Changing a nanobody at the strands of a thioesterase domain

A glutamate lies among the strands of this target, a thioesterase domain-containing protein from Pseudomonadota, with two phenylalanines nearby. All structures and binding outcomes described here are computer predictions, and none comes from an experiment.

Target sequence: MSERFFEAIAAGKLPPPECAKTLGLEIIAYDLDAHTVELGFDGKPEFANPIGIVQGGFLSAMLDDCMGLASATMMNVGEFAPTLALNVQFHRPAKIGKLKGFGRVTMRGKEIFHLAGELFQDDKLVATANATSLFRKIAL

Starting nanobody: QVQLQESGGGLVQPGGSLRLSCAASGSSISNYALGWYRQPPGKQREWVATIGIPGFTAYADSVKGRFAISRDNAKNTVYLQMNDLKPEDTAVYYCNADKDGVESWGQGTQVTVSS

Folding the sequences together gives this model.
């Protein structure tokens, strides 16, 4: 039987992808019943615009990771769910420094995940997102 | 322009519980991030908890596991459930609403935890 995605992570079997290293992704917590994740990220200086604010594109990538890992709470190794649509609203500028992100599966259809994400810096909500993704199996 | 009014403060013994409410008027809170802050005697205001627009929550380390923030958009109200209260939780508690960096604050409600 296929191994669950988060069982493989817990066993140290899945190396982090390069994009996760770039974003400074850290898994802080997850809930396999609620299908939620809590992640840490680095708002690095190289992500900043000329006035020292982390570019929205990098925040969007962080939110995409939050929602992608939330969908992975329902998946096995060898399954994936490429993002079809990503909608991000920016509520406050994010400074260089640590961010905390959350992701949740809001609904799972037969082939489509519906996802929500939020990104915080300290006490402030900096961005929110919704996404859809398409569930796929490699071994069909 | 959202106006905020806190209630539910009072005197409680250590280990006790209180539930704070923050009623909003003038605008729906549905598009606001909402938070609780506190000012202990002789100290600066400090953050307690924040609840986002879809409803994820974040907490200061000192209250994590003991306090729970929630929102009821239909009642235009945000809550703070405070459990296992300690003397160091004594403070004036303030409600905050934040829409795209524009903040509104309530007047505060006193919580006193007395041994």
């Amino acid at each position: 039987m296929s191994e669950r995605f988060f069982e493989a992570i817990a066993a140290g079997k899945l190396p982090p992808p390069e994009c996760a290293k770039t974003l400074g992704l850290e898994i802080i917590a997850y809930d396999l019943d609620a299908h939620t994740v809590e992640l840490g990220f680095d708002g690095k200086p190289e992500f900043a615009n000329p006035i020292g604010i982390v570019q929205g594109g990098f925040l969007s990538a962080m939110l995409d990771d939050c929602m992608g890992l939330a969908s992975a709470t329902m998946m096995n190794v060898g399954e994936f769910a490429p993002t079809l649509a990503l909608n991000v609203q920016f509520h406050r500028p994010a400074k260089i420094g640590k961010l905390k992100g959350f992701g949740r599966v809001t609904m799972r259809g037969k082939e489509i995940f519906h996802l929500a994400g939020e990104l915080f810096q300290d006490d402030k909500l900096v961005a929110t997102a919704n996404a859809t993704s398409l569930f796929r199996k490699i071994a069909l | 322009q959202v106006q905020l009014q806190e209630s539910g403060g009072g005197l409680v013994q250590p280990g006790g519980s209180l539930r704070l409410s923050c009623a909003a008027s003038g605008s729906s809170i549905s598009n606001y991030a909402l938070g609780w802050y506190r000012q202990p005697p002789g100290k600066q205001r400090e953050w307690v908890a924040t609840i986002g627009i879809p409803g994820f929550t974040a907490y200061a380390d000192s209250v994590k596991g003991r306090f729970a923030i929630s929102r009821d958009n239909a009642k235009n109200t945000v809550y703070l459930q405070m459990n296992d209260l300690k003397p160091e939780d004594t403070a004036v508690y303030y409600c905050n609403a934040d829409k795209d960096g524009v903040e509104s604050w309530g007047q505060g409600t006193q919580v006193t935890v007395s041994s």

Numbering is sequential along each chain, with no antibody scheme, and every change is in the binder. The glutamate is the target's Glu118. The binder's CDR2 loop lies against it and the neighbouring Phe102 and Phe120, while CDR3 meets the target's His91 and Arg92. The starting design is the initial running best.

The first mutant changes aspartate 100 to isoleucine and glycine 101 to tyrosine, both in CDR3, and predicted binding is reduced. Asp100 had hydrogen-bonded to the target's His91, which isoleucine's side chain cannot do. No reliable pose emerges, and neither change can be blamed alone.

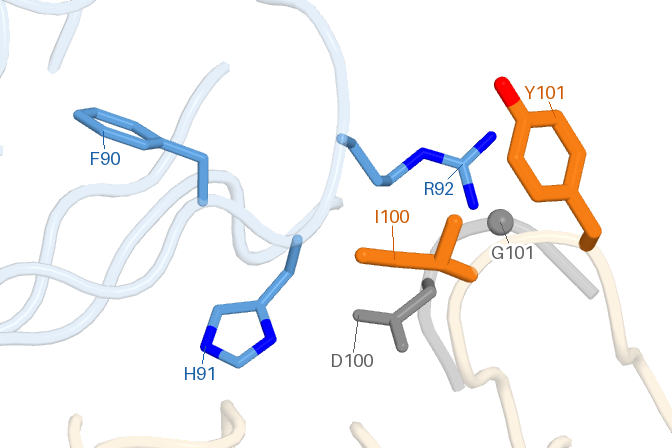
Aspartate 100 to isoleucine and glycine 101 to tyrosine, laid onto the earlier pose near target His91 and Arg92, with old side chains gray, new ones orange and target residues blue. Here and below, any dashes link polar atoms that lie close in one sampled model; the description keeps to bonds found in a majority of the models.

Changing alanine 58 to methionine in CDR2 and aspartate 100 to arginine greatly improves predicted binding. Ala58 had no steady contact, whereas the longer, flexible methionine reaches the target's Phe102, Phe120 and Asp123. Arg100 gives up the His91 hydrogen bond and only grazes the target. The new packing is a plausible cause, though it is not isolated. Both changes enter the running best.

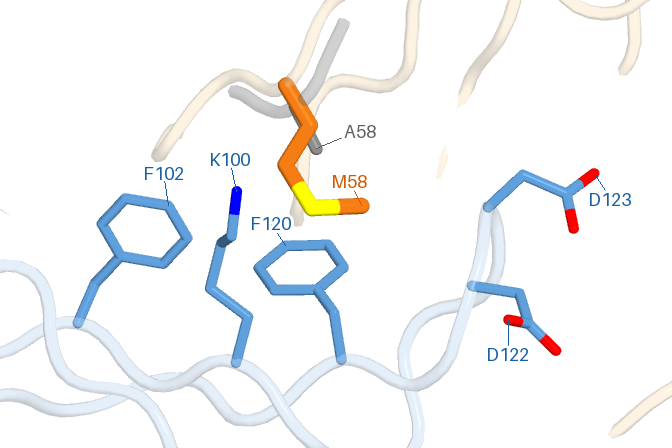
Alanine 58 to methionine, with target Phe102, Phe120 and Asp123.

With alanine 33 to leucine in CDR1 and isoleucine 53 to threonine in CDR2, predicted binding is sharply reduced. Both original residues rested on the target's Leu125. The mutant has no dependable pose to show which change disturbs that nonpolar patch.

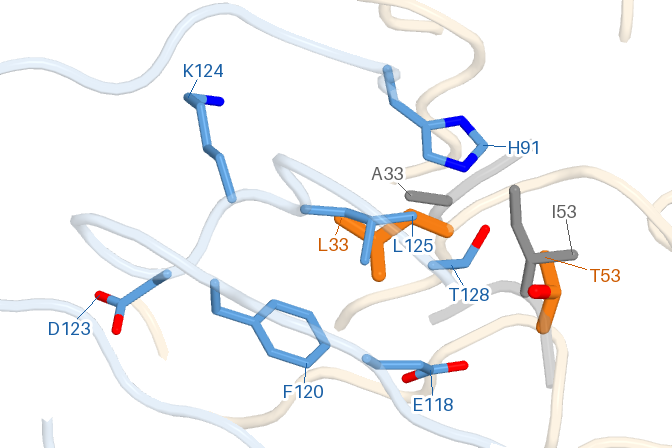
Alanine 33 to leucine and isoleucine 53 to threonine, around target Glu118, Phe120 and Leu125.

Phenylalanine 56 to glycine, in CDR2, improves predicted binding and is kept. The ring's packing against target Phe102, Gly103, Arg104 and Glu118 disappears, but the backbone hydrogen bond to Glu118 survives. The binder's Pro54 gains a backbone bond to Arg104 and contact with Ala116, while Met58 trades target Asp123 for Lys100. Glycine may let the loop settle differently.

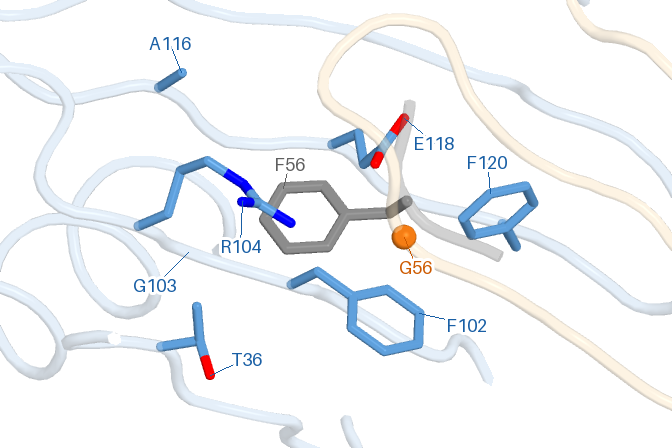
Phenylalanine 56 to glycine, facing target Phe102, Arg104 and Glu118.

The next mutant changes arginine 100 to tyrosine and glycine 101 to arginine, and predicted binding is heavily reduced. In the running best, Arg100 now hydrogen-bonds to the target's Gln89 and leans on His91. Losing that bond or crowding the glycine's position could matter, but the pose is too uncertain to tell.

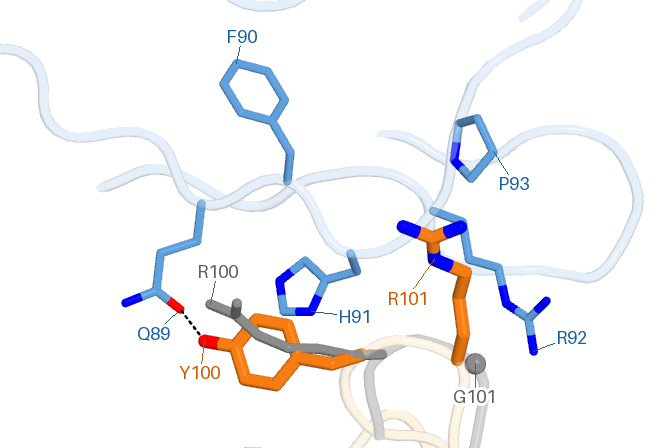
Arginine 100 to tyrosine and glycine 101 to arginine, beside target Gln89, His91 and Arg92.

Threonine 50 to asparagine in CDR2, paired with arginine 100 to threonine, also brings a large reduction in predicted binding. Thr50 had touched the target's Phe120 and hydrogen-bonded to the Asp123 backbone. Asparagine lacks its methyl group, and threonine at 100 lacks arginine's reach, but no trustworthy pose tests either explanation.

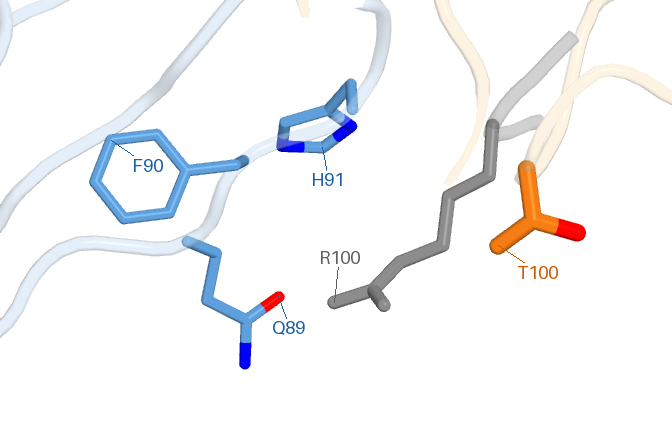
Arginine 100 to threonine, laid onto the earlier pose beside target Gln89, Phe90 and His91.

Isoleucine 53 to threonine on its own greatly reduces predicted binding and leaves no reliable pose. Ile53 had nestled against target Leu125 and Thr128, with a backbone bond to Glu118. A smaller, polar side chain probably suits this spot poorly, and could account for the earlier loss alongside Leu33.

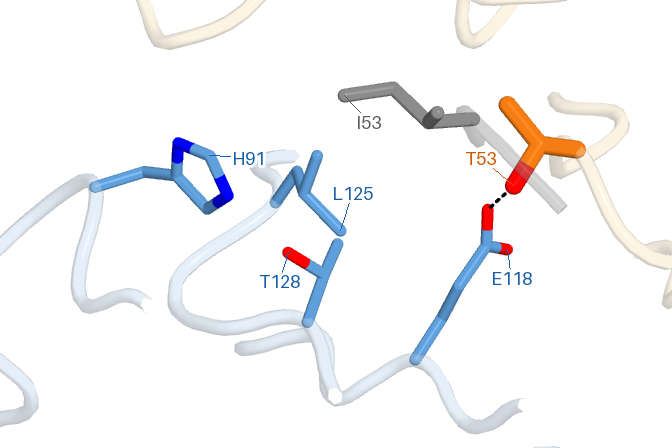
Isoleucine 53 to threonine, near target Glu118, Leu125 and Thr128.

After proline 54 to leucine in CDR2, predicted binding is improved. Leucine keeps the contacts with target Arg104, Ala116 and Glu118, reaches Gly117 and adds a backbone hydrogen bond to Glu118, plausibly using the amide hydrogen that proline lacks. Elsewhere Arg100 gains a backbone bond to His91, while the binder's Tyr37, Thr50 and Ile53 each lose a contact. Leu54 is carried forward.

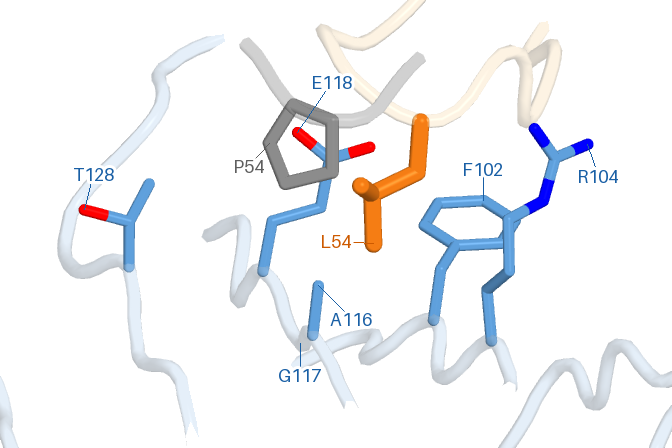
Proline 54 to leucine, against target Arg104, Ala116, Gly117 and Glu118.

Combining isoleucine 53 to threonine with aspartate 98 to tyrosine in CDR3 leaves predicted binding much reduced. Thr53 adds a hydrogen bond to target Glu118, and Tyr98 bonds to Arg92 and the His91 backbone. However, Arg92 loses its salt bridges with the binder's Asp98 and Glu103. The new bonds apparently do not compensate.

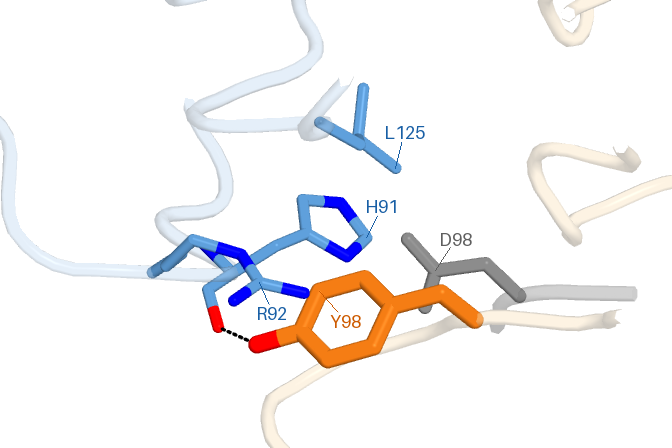
Aspartate 98 to tyrosine, with target His91, Arg92 and Leu125.

Alanine 33 to serine reduces predicted binding. Alanine had touched target Phe120 and Leu125, whereas serine keeps only Leu125, and other contacts shift both ways. A hydroxyl may be unwelcome on this nonpolar surface.

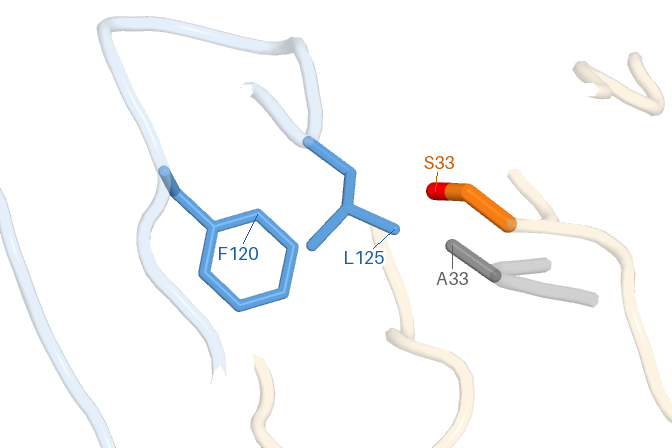
Alanine 33 to serine, beside target Phe120 and Leu125.

When serine 30 to isoleucine in CDR1 accompanies glycine 56 to phenylalanine, predicted binding is improved, and this mutant becomes the running best. Neither residue at 30 steadily touches the target. Gly56 had only brushed it, but the restored ring spans target residues 102 to 104 and 116 to 118, plus Phe120, and the backbone bond to Glu118 returns. Since removing this ring helped earlier, its value may depend on Leu54, although Ile30 could also contribute.

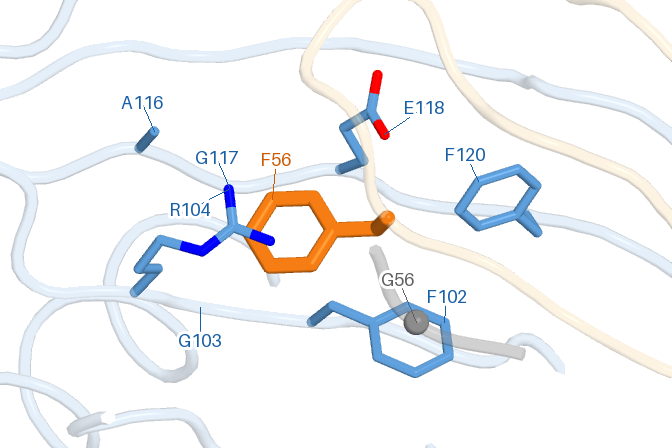
Glycine 56 to phenylalanine, over target Phe102, Arg104, Gly117, Glu118 and Phe120.

Leucine 54 to lysine leaves predicted binding essentially unchanged, so leucine stays. Lysine preserves the backbone bonds to target Arg104 and Glu118, touches Ala129 and hydrogen-bonds to Asn130. Those gains may be offset as the binder's Ile53 loses His91 and Phe56 loses Phe120.

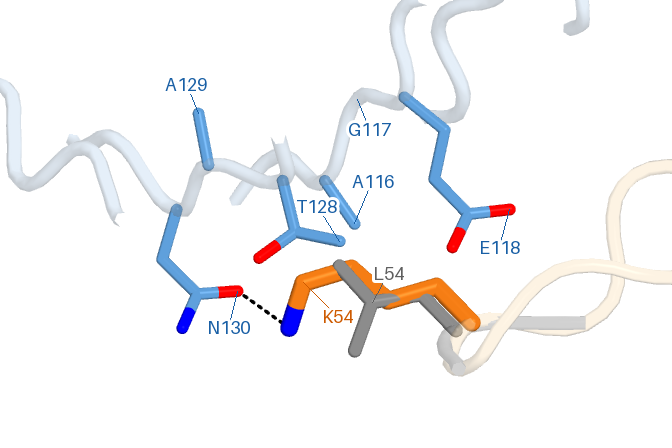
Leucine 54 to lysine, near target Glu118, Thr128, Ala129 and Asn130.

With alanine 33 to valine, predicted binding is reduced. Valine still meets target Leu125, but Thr50 loses Phe120, and Ile53 loses His91 and Thr128. The branched side chain may displace its neighbours. Together with serine, this suggests that position 33 should be both small and nonpolar.

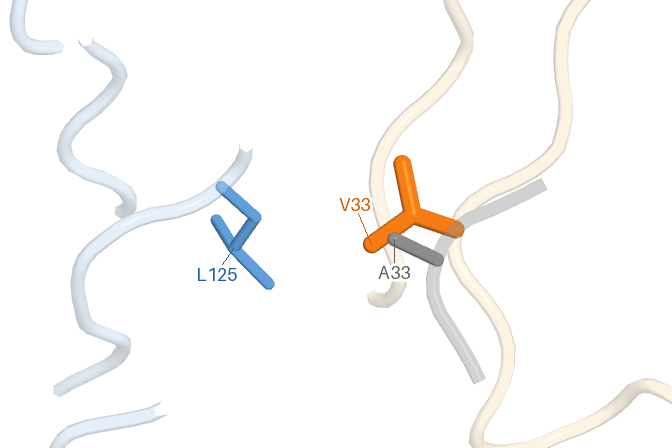
Alanine 33 to valine, against target Leu125.

Aspartate 98 to tyrosine, this time alone, reduces predicted binding. The ring lies against target His91 and Arg92 and bonds to the His91 backbone, but being neutral it cannot keep the Arg92 salt bridge. The binder's Tyr37 and Arg100 also lose hydrogen bonds. Charge pairing seems more useful here than bulk.

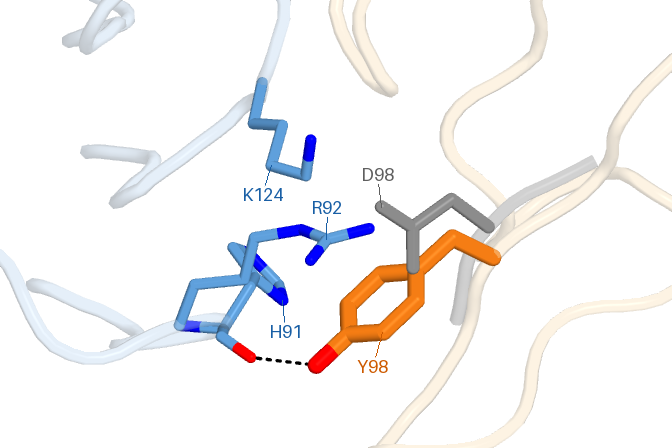
Aspartate 98 to tyrosine, with target His91, Arg92 and Lys124.

Changing leucine 54 to phenylalanine and phenylalanine 56 to tyrosine greatly reduces predicted binding. Phe54 keeps its backbone bonds and adds contact with target Ala116. Tyr56 hydrogen-bonds to target Glu38 but leaves the surface around Gly103, Arg104 and Gly117, and the binder's Thr50 and Ile53 lose packing. The larger pair may not fit together, though their separate effects are unknown.

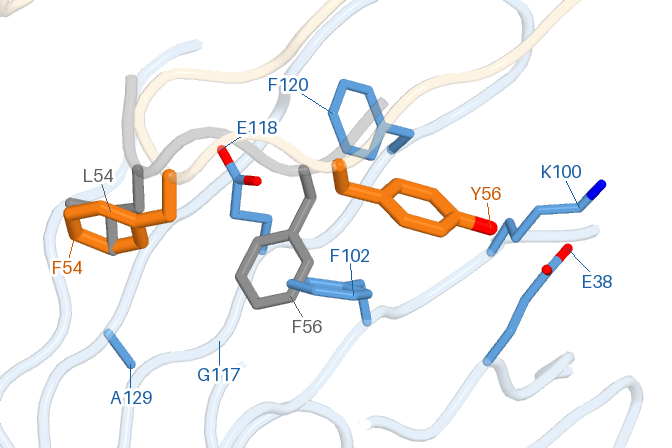
Leucine 54 to phenylalanine and phenylalanine 56 to tyrosine, among target Glu38, Phe102, Glu118 and Phe120.

The best design overall differs from the start by Ile30, Leu54, Met58 and Arg100. Its predicted binding is greatly improved, and its interface is modelled with confidence.

Final nanobody: QVQLQESGGGLVQPGGSLRLSCAASGSSIINYALGWYRQPPGKQREWVATIGILGFTMYADSVKGRFAISRDNAKNTVYLQMNDLKPEDTAVYYCNADKRGVESWGQGTQVTVSS

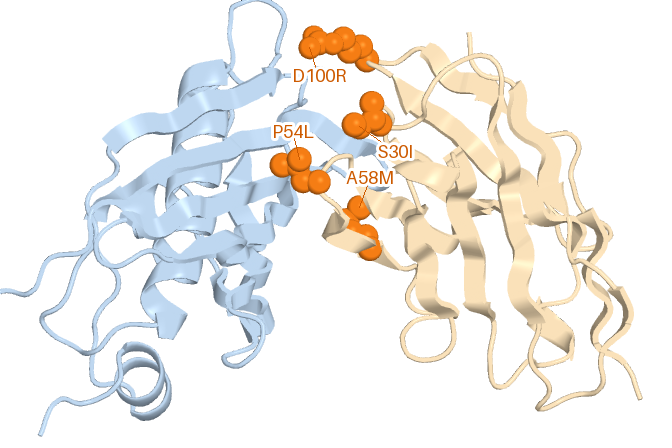
The final complex, with the target pale blue, the binder pale orange and side chains that differ from the start as orange spheres.

For this target, the predictions favor a CDR2 that offers backbone hydrogen bonds to Glu118 and Arg104, surrounded by nonpolar packing. In the binder, that means isoleucine at 53, leucine or lysine at 54, phenylalanine at 56 in the final setting, and probably methionine at 58 to reach the target's two phenylalanines. They also favor alanine at 33 against Leu125 and aspartate at 98 opposite Arg92. The binder's Thr50 and Arg100 are worth retaining, though neither was changed alone, and its Tyr37, Trp47 and Glu103 supply untested contacts around target Asp123, Lys124 and Arg92. The predictions weigh against threonine at 53, serine or valine at 33, tyrosine at 98, and Phe54 combined with Tyr56.